User: How does a nanobody grip a largely helical surface where nonpolar side chains lie among charged ones? The target is a phage protein.

Target: MTVRYYWGKPKDIIRWYLRGTLYLSAQSRQSYIEKTGADPGNLPRLLKLLDNLDELFDSVDTDSIAVLCLRYVELLSIAETTKRTGLLAYQITAKTGKVMKKAKEIIAKA

Starting nanobody: EVQLVESGGGLVKPGGSLRLSCAASGFLIRFLSMAWFRQAPGKEREFVSAIDNKGSTKYVDSVKGRFTISRDNAKNSLYLQMNSLRAEDTAVYYCAAGFSFRGSEDDVRYWGQGTLVTVSS

Predicted complex (target, then binder):
Amino acid sequence: MTVRYYWGKPKDIIRWYLRGTLYLSAQSRQSYIEKTGADPGNLPRLLKLLDNLDELFDSVDTDSIAVLCLRYVELLSIAETTKRTGLLAYQITAKTGKVMKKAKEIIAKA
Amino acid sequence: EVQLVESGGGLVKPGGSLRLSCAASGFLIRFLSMAWFRQAPGKEREFVSAIDNKGSTKYVDSVKGRFTISRDNAKNSLYLQMNSLRAEDTAVYYCAAGFSFRGSEDDVRYWGQGTLVTVSS
């Protein structure tokens, strides 16, 4: 039985990306292919998704990355994030909104 | 399971050097800020140094010029090179991970178990 995760909900994919889980999965699949010669998933498609997300997130500033991780990896509410960071709610939305929209578009097309 | 494991602590004479390592497992450190804290006997745990996901560093004044924090995302590891060690550097050193560090323990998401550094003759 092969367990494959077609991308699923964009927020979950973004969370796994930010944690590095997608990259670790790609490494595991690469090793399997090198040992067996078989690709039971679609590693090239996963690698393309990772390349596109890397391109997006490489352009994102450190503070926005921190807010994105609090909101989408730790799943803090906007209110909880304001307490943790000292930022106002509109600043949190400004730091995250455009990046999340682009990330969801990348995931939807992949 | 997410883990941070420190190593490299030990006994060293004043003026000596040690290199601490911290290996992360269960997650990648690429988007995390990483830090070292230390706790001397009878004292509160204090911030030592941090390095953000873009490589920008911070240090407490007492260690500037003597300690160097670095990260190796390919090895999923954090390091602290400690030179010109002094008796007051004696402490348990903790690896820490979070998303942003302002010098507070409240910013820490994951803690290591600690490694003991003793500086004495």
């Amino acid at each position: 039985m092969t367990v494959r995760y077609y991308w699923g909900k964009p927020k979950d994919i973004i969370r796994w990306y930010l944690r590095g889980t997608l990259y670790l999965s790609a490494q595991s699949r690469q090793s399997y292919i090198e040992k067996t010669g078989a690709d039971p998933g679609n590693l090239p498609r996963l690698l393309k998704l990772l390349d596109n997300l890397d391109e997006l997130f490489d352009s994102v500033d450190t503070d926005s990355i921190a807010v994105l991780c609090l909101r989408y990896v730790e799943l803090l509410s906007i209110a909880e994030t304001t307490k943790r960071t000292g930022l106002l709610a509109y600043q949190i939305t400004a730091k995250t909104g455009k990046v999340m929209k682009k990330a969801k578009e990348i995931i939807a097309k992949a | 399971e997410v883990q941070l494991v420190e190593s490299g602590g030990g006994l060293v004479k004043p003026g000596g050097s040690l290199r601490l390592s911290c290996a992360a497992s269960g997650f990648l450190i690429r988007f995390l800020s990483m830090a070292w804290f230390r706790q001397a006997p009878g004292k509160e745990r204090e911030f030592v140094s941090a390095i953000d996901n873009k490589g920008s560093t911070k240090y407490v004044d007492s260690v500037k010029g003597r300690f160097t924090i670095s990260r190796d995302n390919a090895k999923n590891s954090l390091y602290l090179q400690m030179n010109s060690l002094r008796a007051e550097d004696t402490a348990v050193y903790y690896c820490a991970a979070g998303f942003s560090f302002r010098g507070s323990e409240d910013d820490v998401r994951y803690w290591g178990q600690g490694t003991l550094v003793t500086v004495s003759s």

Reply: It has to cover the nonpolar patches while offering partners to any charges it takes out of water. All structures and binding changes here are computed, not measured. Numbering is sequential along each chain, not an antibody scheme. Each variant is compared with the parent sequence, the best design so far.

User: Is R30→W/N53→V/F99→M in the binder harmful or helpful?

Reply: Very harmful, the prediction says, and no reliable pose emerges. In the parent sequence, R30 in CDR1 forms salt bridges with target D54 and D58, N53 in CDR2 hydrogen-bonds to target T62, and F99 in CDR3 covers target C69, L70, V73 and E74. Disturbing any of these could be responsible.

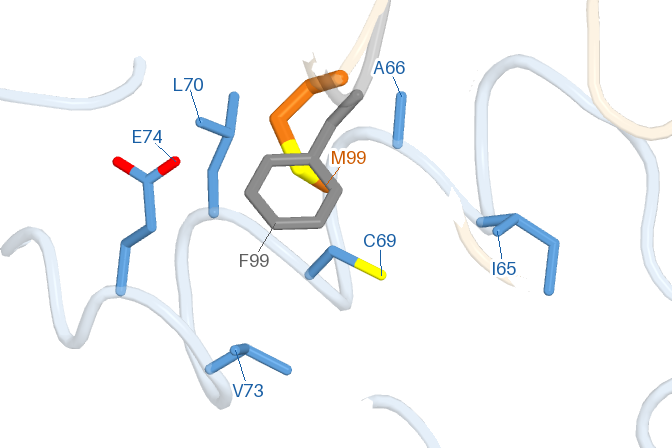
F99→M laid onto the parent's pose, with the old side chain gray, the new one orange and target residues including C69, L70 and V73 blue. Dashes in these pictures mark polar contacts in a single prediction; the text counts only contacts that most of the models share.

User: Will the target be bound less tightly after G98→S/F99→Y?

Reply: No, more tightly, as modelled, and both replacements are carried forward. S98 grazes target R84, while Y99 keeps the old ring's contacts except target L70, which binder S100 takes up. Binder D107 gains a salt bridge to target R84 as R109 loses its bridge to target E74. The benefit may lie in this rearrangement of CDR3.

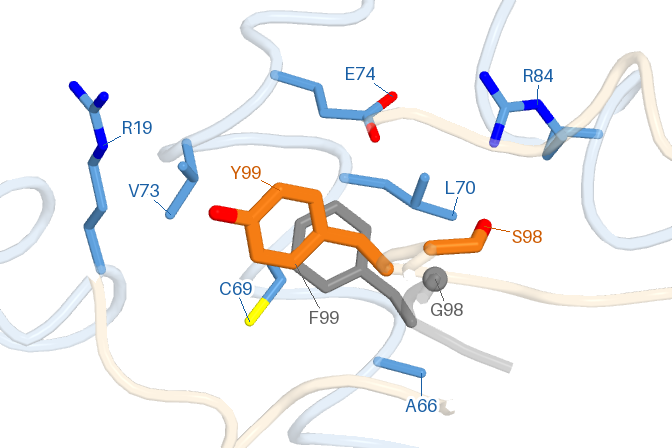
G98→S/F99→Y near target C69, L70, E74 and R84.

User: After R30→S, does the binder attach better?

Reply: No, it is predicted to attach far less well, with no dependable pose. Serine is short and neutral, so it presumably cannot replace arginine's salt bridges to target D54 and D58 or reach its hydrogen-bond partner, Y17.

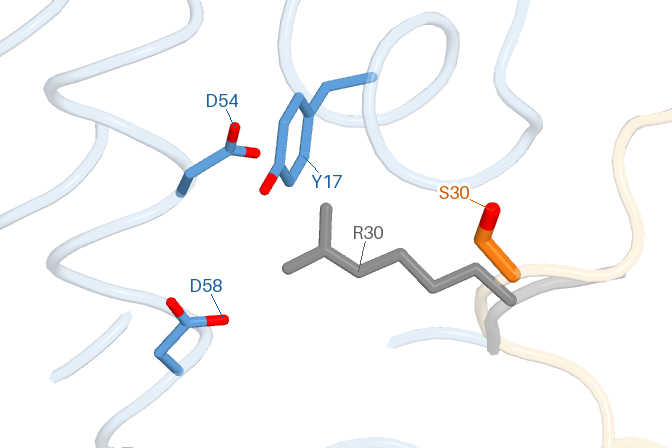
R30→S near target Y17, D54 and D58.

User: Would the N53→L/Y99→K variant be expected to bind less well than the parent sequence?

Reply: Yes, much weaker binding is predicted, and the pose is uncertain. N53 only brushes target T62 and I65, whereas Y99 rests against target C69, V73 and E74. Losing that ring seems the likelier cause, though this variant cannot separate the two.

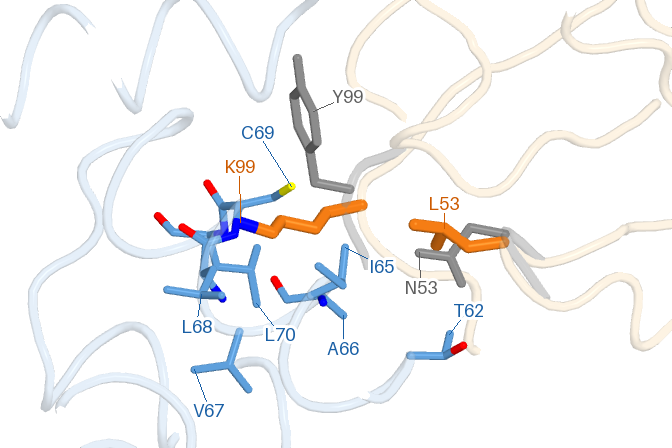
N53→L/Y99→K laid onto the parent's pose, near target T62, I65 and C69.

User: If we make L28→D/S98→W, do we lose affinity?

Reply: Yes, predicted affinity falls. D28 keeps the backbone hydrogen bond to target R19 but loses leucine's packing against G20, Y23 and L24, a patch ill suited to a carboxylate. W98 finds no lasting partner. The pose shifts, and binder D107 loses its salt bridge; new contacts from binder Y99 and F101 apparently do not compensate.

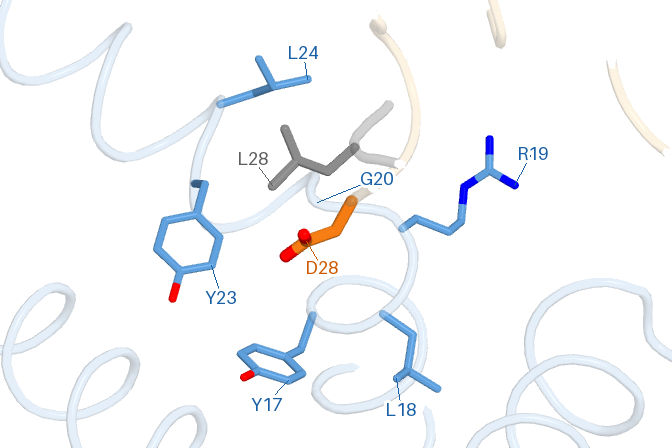
L28→D near target R19, G20, Y23 and L24.

User: Is F27→H/R30→K/R109→S harmful or helpful?

Reply: Harmful, according to the prediction. H27 and S109 gain hydrogen bonds to the target's R19 backbone and R84, respectively. K30 still pairs with target D54 and now engages Y23, but gives up D58 and Y17. Lysine may be unable to span the partners of arginine's broad guanidinium group, although packing is also lost elsewhere.

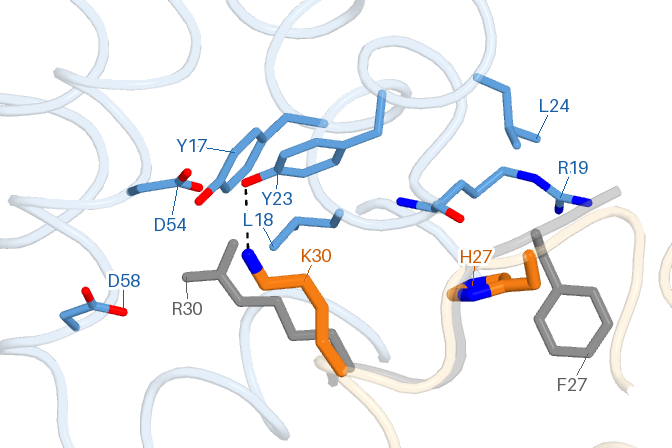
F27→H/R30→K near target R19, Y23, D54 and D58.

User: Will the target be bound less tightly after F31→H/Y99→I/R109→K?

Reply: Yes, far less tightly by prediction, with no trustworthy placement. Binder F31 sits against target Y17, L18 and I65, a hydrophobic cluster that probably suits the more polar histidine poorly. Removing the ring at binder position 99 may also cost, while R109 has little contact to lose.

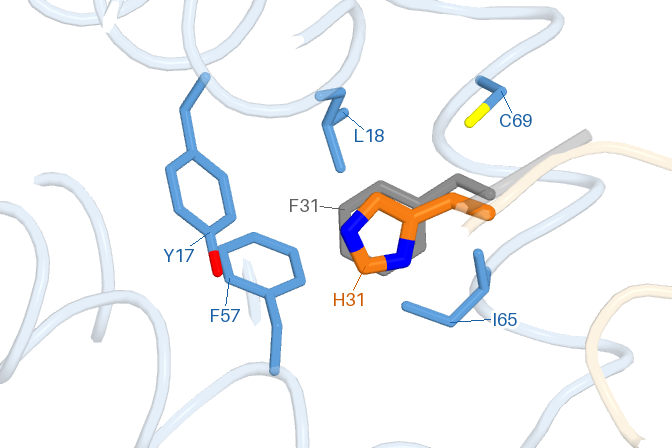
F31→H laid onto the parent's pose, near target Y17, L18, F57 and I65.

User: After N53→S, does the binder attach better?

Reply: Yes, it is predicted to attach better, and S53 joins the parent sequence. Both side chains only skim target T62 and I65, so the contacts do not explain the gain.

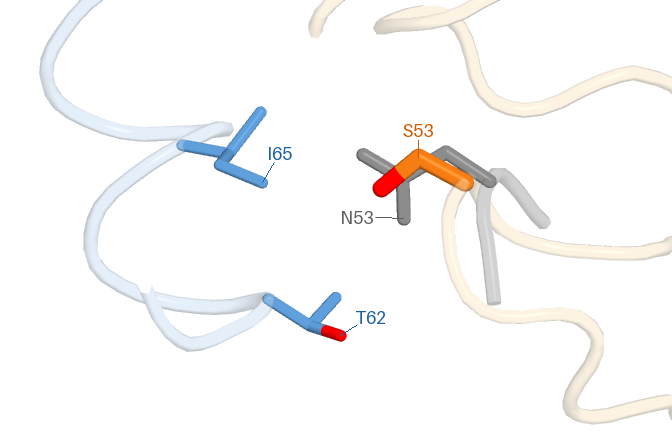
N53→S near target T62 and I65.

User: Would the G26→S/K54→L/F101→S variant be expected to bind less well than the parent sequence?

Reply: Yes, much weaker binding is expected, without a settled pose. Leucine cannot reproduce binder K54's hydrogen bonds to the target backbone at D58 and V60. Binder G26 and F101 make little or no contact, but replacing them could alter loop shape.

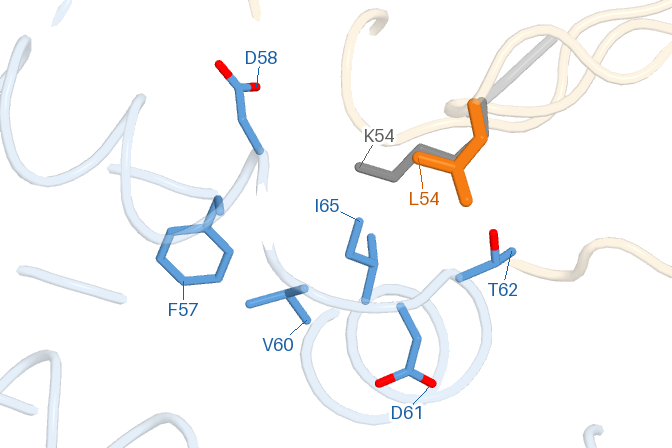
K54→L near target D58, V60 and T62.

User: If we make L28→Y/Y99→R/D107→E, do we lose affinity?

Reply: Yes, computed affinity falls sharply, and the binder cannot be placed reliably. The replacements enlarge the side chain facing target Y23 and L24, put a charge where a ring covers target C69 and V73, and lengthen the acid paired with target R84. Their separate costs are unknown.

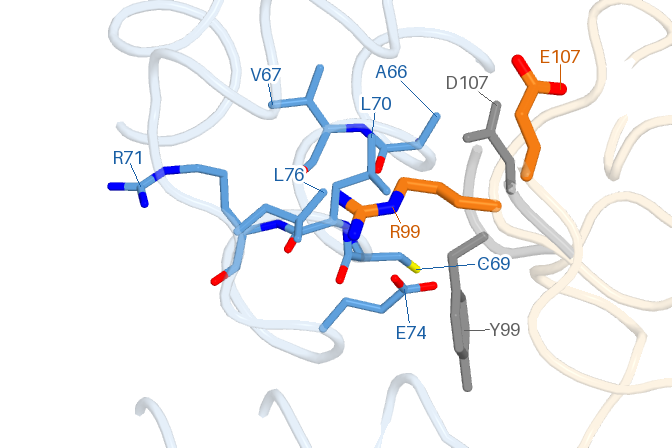
Y99→R/D107→E laid onto the parent's pose, with target C69, L70 and E74.

User: Is L28→W harmful or helpful?

Reply: Neither, by prediction, so L28 stays. Tryptophan preserves the backbone bond to target R19 and contact with G20 and Y23, trading L24 for packing against Y17 and R19. This patch seems to have room for a large ring without rewarding it.

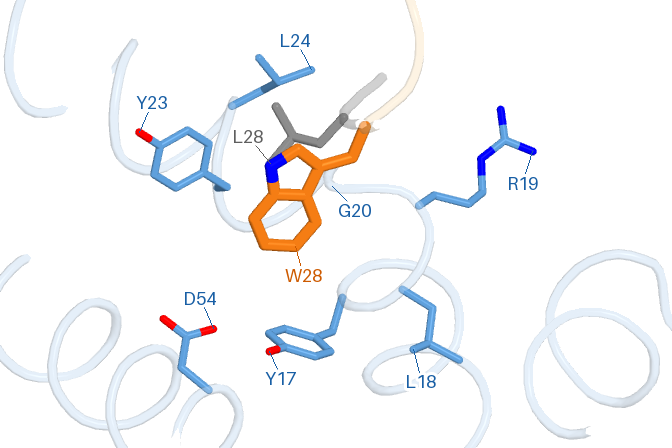
L28→W near target Y17, R19, G20 and Y23.

User: Will the target be bound less tightly after L28→N/R102→G?

Reply: Yes, less tightly, as modelled. N28 keeps the backbone bond but loses target Y23 and L24, again suggesting that nonpolar bulk matters there. G102 gives up light contact with target R84, T85 and G86 and may loosen CDR3, where binder Y99 and S100 also lose packing.

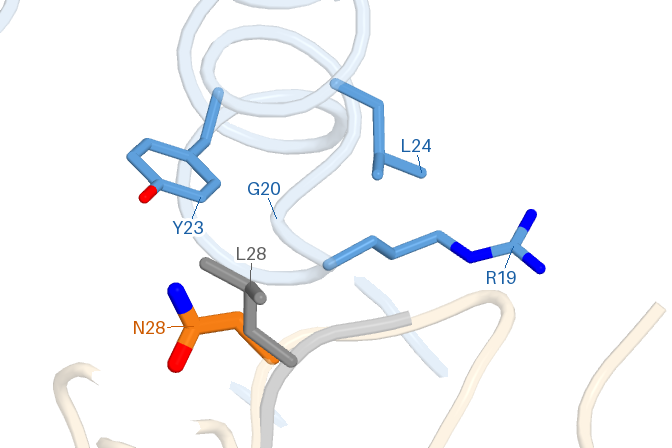
L28→N near target R19, G20, Y23 and L24.

User: After Y99→K alone, does the binder attach better?

Reply: No, it is expected to attach far less well, and no clear pose results. Although target E74 offers an opposite charge, a flexible lysine probably cannot replace a ring lying across target C69 and V73.

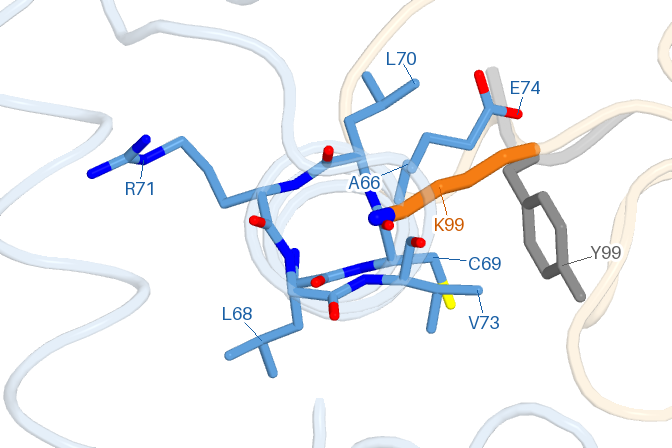
Y99→K laid onto the parent's pose, near target C69, V73 and E74.

User: Would the K54→W variant be expected to bind less well than the parent sequence?

Reply: Yes, much weaker binding is predicted. Tryptophan lies against target V60, D61 and T62 and hydrogen-bonds to T62, but lysine's bonds to the D58 and V60 backbone disappear. This acidic stretch may prefer a slender cation, though the contacts hardly explain so large a drop.

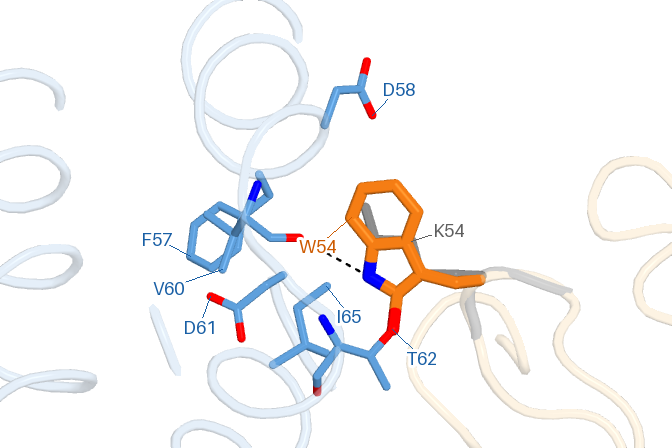
K54→W near target D58, V60, D61 and T62.

User: If we make D52→K, do we lose affinity?

Reply: No, predicted affinity is about the same, and D52 stays. Either side chain leans on target T62, suggesting that charge matters little here. Binder D107 loses its salt bridge to target R84 without an evident net cost.

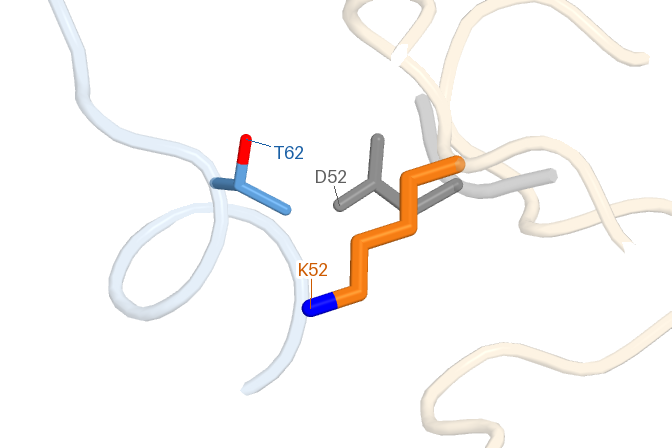
D52→K beside target T62.

User: Is Y99→F/F101→G/R102→L harmful or helpful?

Reply: Harmful, the prediction suggests. F99 keeps tyrosine's contacts and adds target L70, position 101 has no steady partner either way, and L102 loses only glancing contacts around target T85. The contacts explain little; glycine might make CDR3 too flexible.

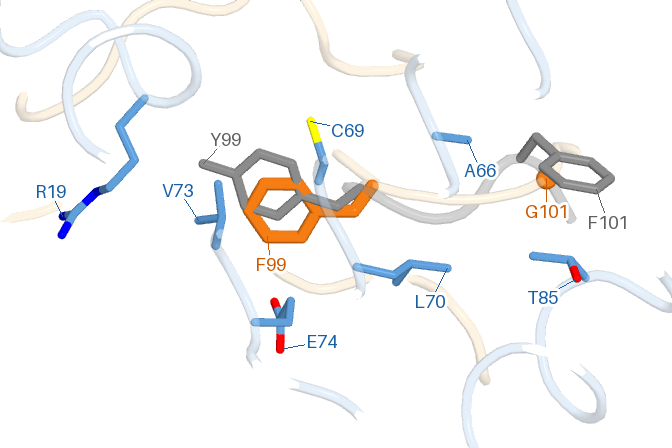
Y99→F/F101→G with target C69, L70, E74 and T85.

User: Will the target be bound less tightly after Y99→H/S100→Y/R109→Y?

Reply: No, far more tightly by prediction, and this becomes the parent sequence. H99 stays against target C69 and E74 and adds a hydrogen bond to E74. Y100 covers target A66, L70 and T85, where serine reaches only L70, and Y109 makes fuller contact with target E74. Broader aromatic coverage with a polar partner plausibly explains the joint gain, which comes even as binder K54 loses its bonds to the target backbone.

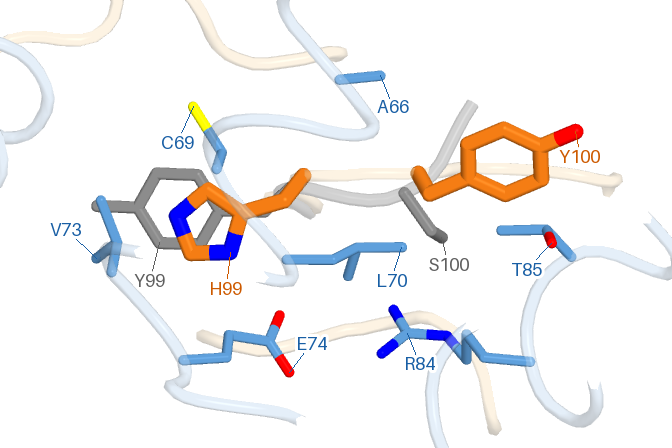
Y99→H/S100→Y near target A66, C69, L70, E74 and T85.

User: After R30→L, does the binder attach better?

Reply: No, it is predicted to attach far less well. Leucine makes no lasting contact where arginine engages target Y17, D54 and D58. Even the remodelled CDR3 apparently cannot make up for that polar network.

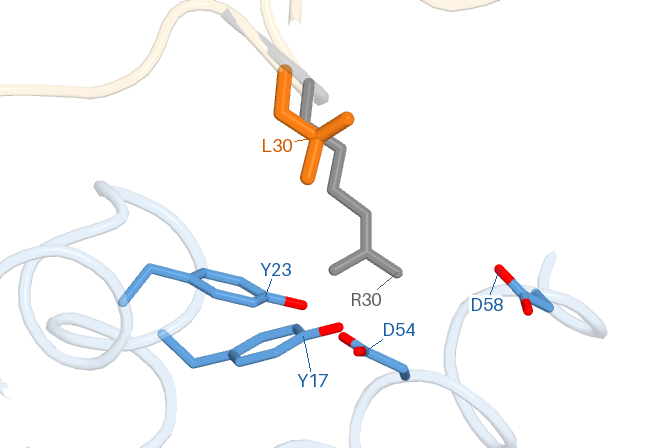
R30→L near target Y17, D54 and D58.

User: Would the F27→L/L28→F/H99→T variant be expected to bind less well than the parent sequence?

Reply: Yes, much weaker binding is expected. L27 loses faint contacts, F28 lacks the backbone bond to target R19, and T99 meets target C69 and L70 but abandons E74. Binder Y100 also loses target L70. These losses seem to outweigh binder K54's renewed bonds to the target backbone.

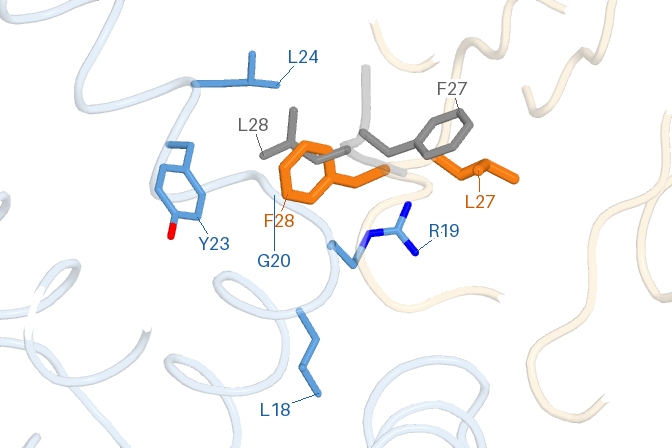
F27→L/L28→F near target R19, G20, Y23 and L24.

User: Which design ranks highest overall?

Reply: The one carrying N53→S/G98→S/F99→H/S100→Y/R109→Y relative to the start. It is predicted to bind far better than the starting nanobody, with a confidently modelled interface.

Its sequence: EVQLVESGGGLVKPGGSLRLSCAASGFLIRFLSMAWFRQAPGKEREFVSAIDSKGSTKYVDSVKGRFTISRDNAKNSLYLQMNSLRAEDTAVYYCAASHYFRGSEDDVYYWGQGTLVTVSS

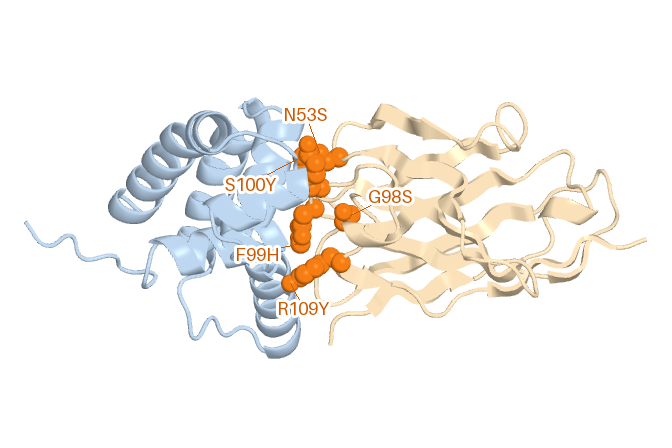
The final complex, with the target pale blue, the binder pale orange and side chains that differ from the start as orange spheres.

User: What does this target want from a binder?

Reply: In CDR1, the predictions favor arginine at 30 for target Y17, D54 and D58, and phenylalanine at 31 for the hydrophobic cluster. Position 28 suits leucine or tryptophan, with its backbone bonded to target R19. In CDR2, they favor serine at 53 and keeping lysine at 54, while 52 tolerates either charge.

In CDR3, they favor H99, Y100 and Y109 as a set: a hydrogen-bonding ring for target E74, a broad ring over A66, L70 and T85, and another ring against E74. Binder S98 accompanies them, while R102 and D107 supply polar contacts to target T85 and R84.

The clearest things to avoid are losing arginine at 30, and placing lysine at 99 or tryptophan at 54. Small polar residues at 28 also look unfavorable, though that evidence comes only from combined replacements.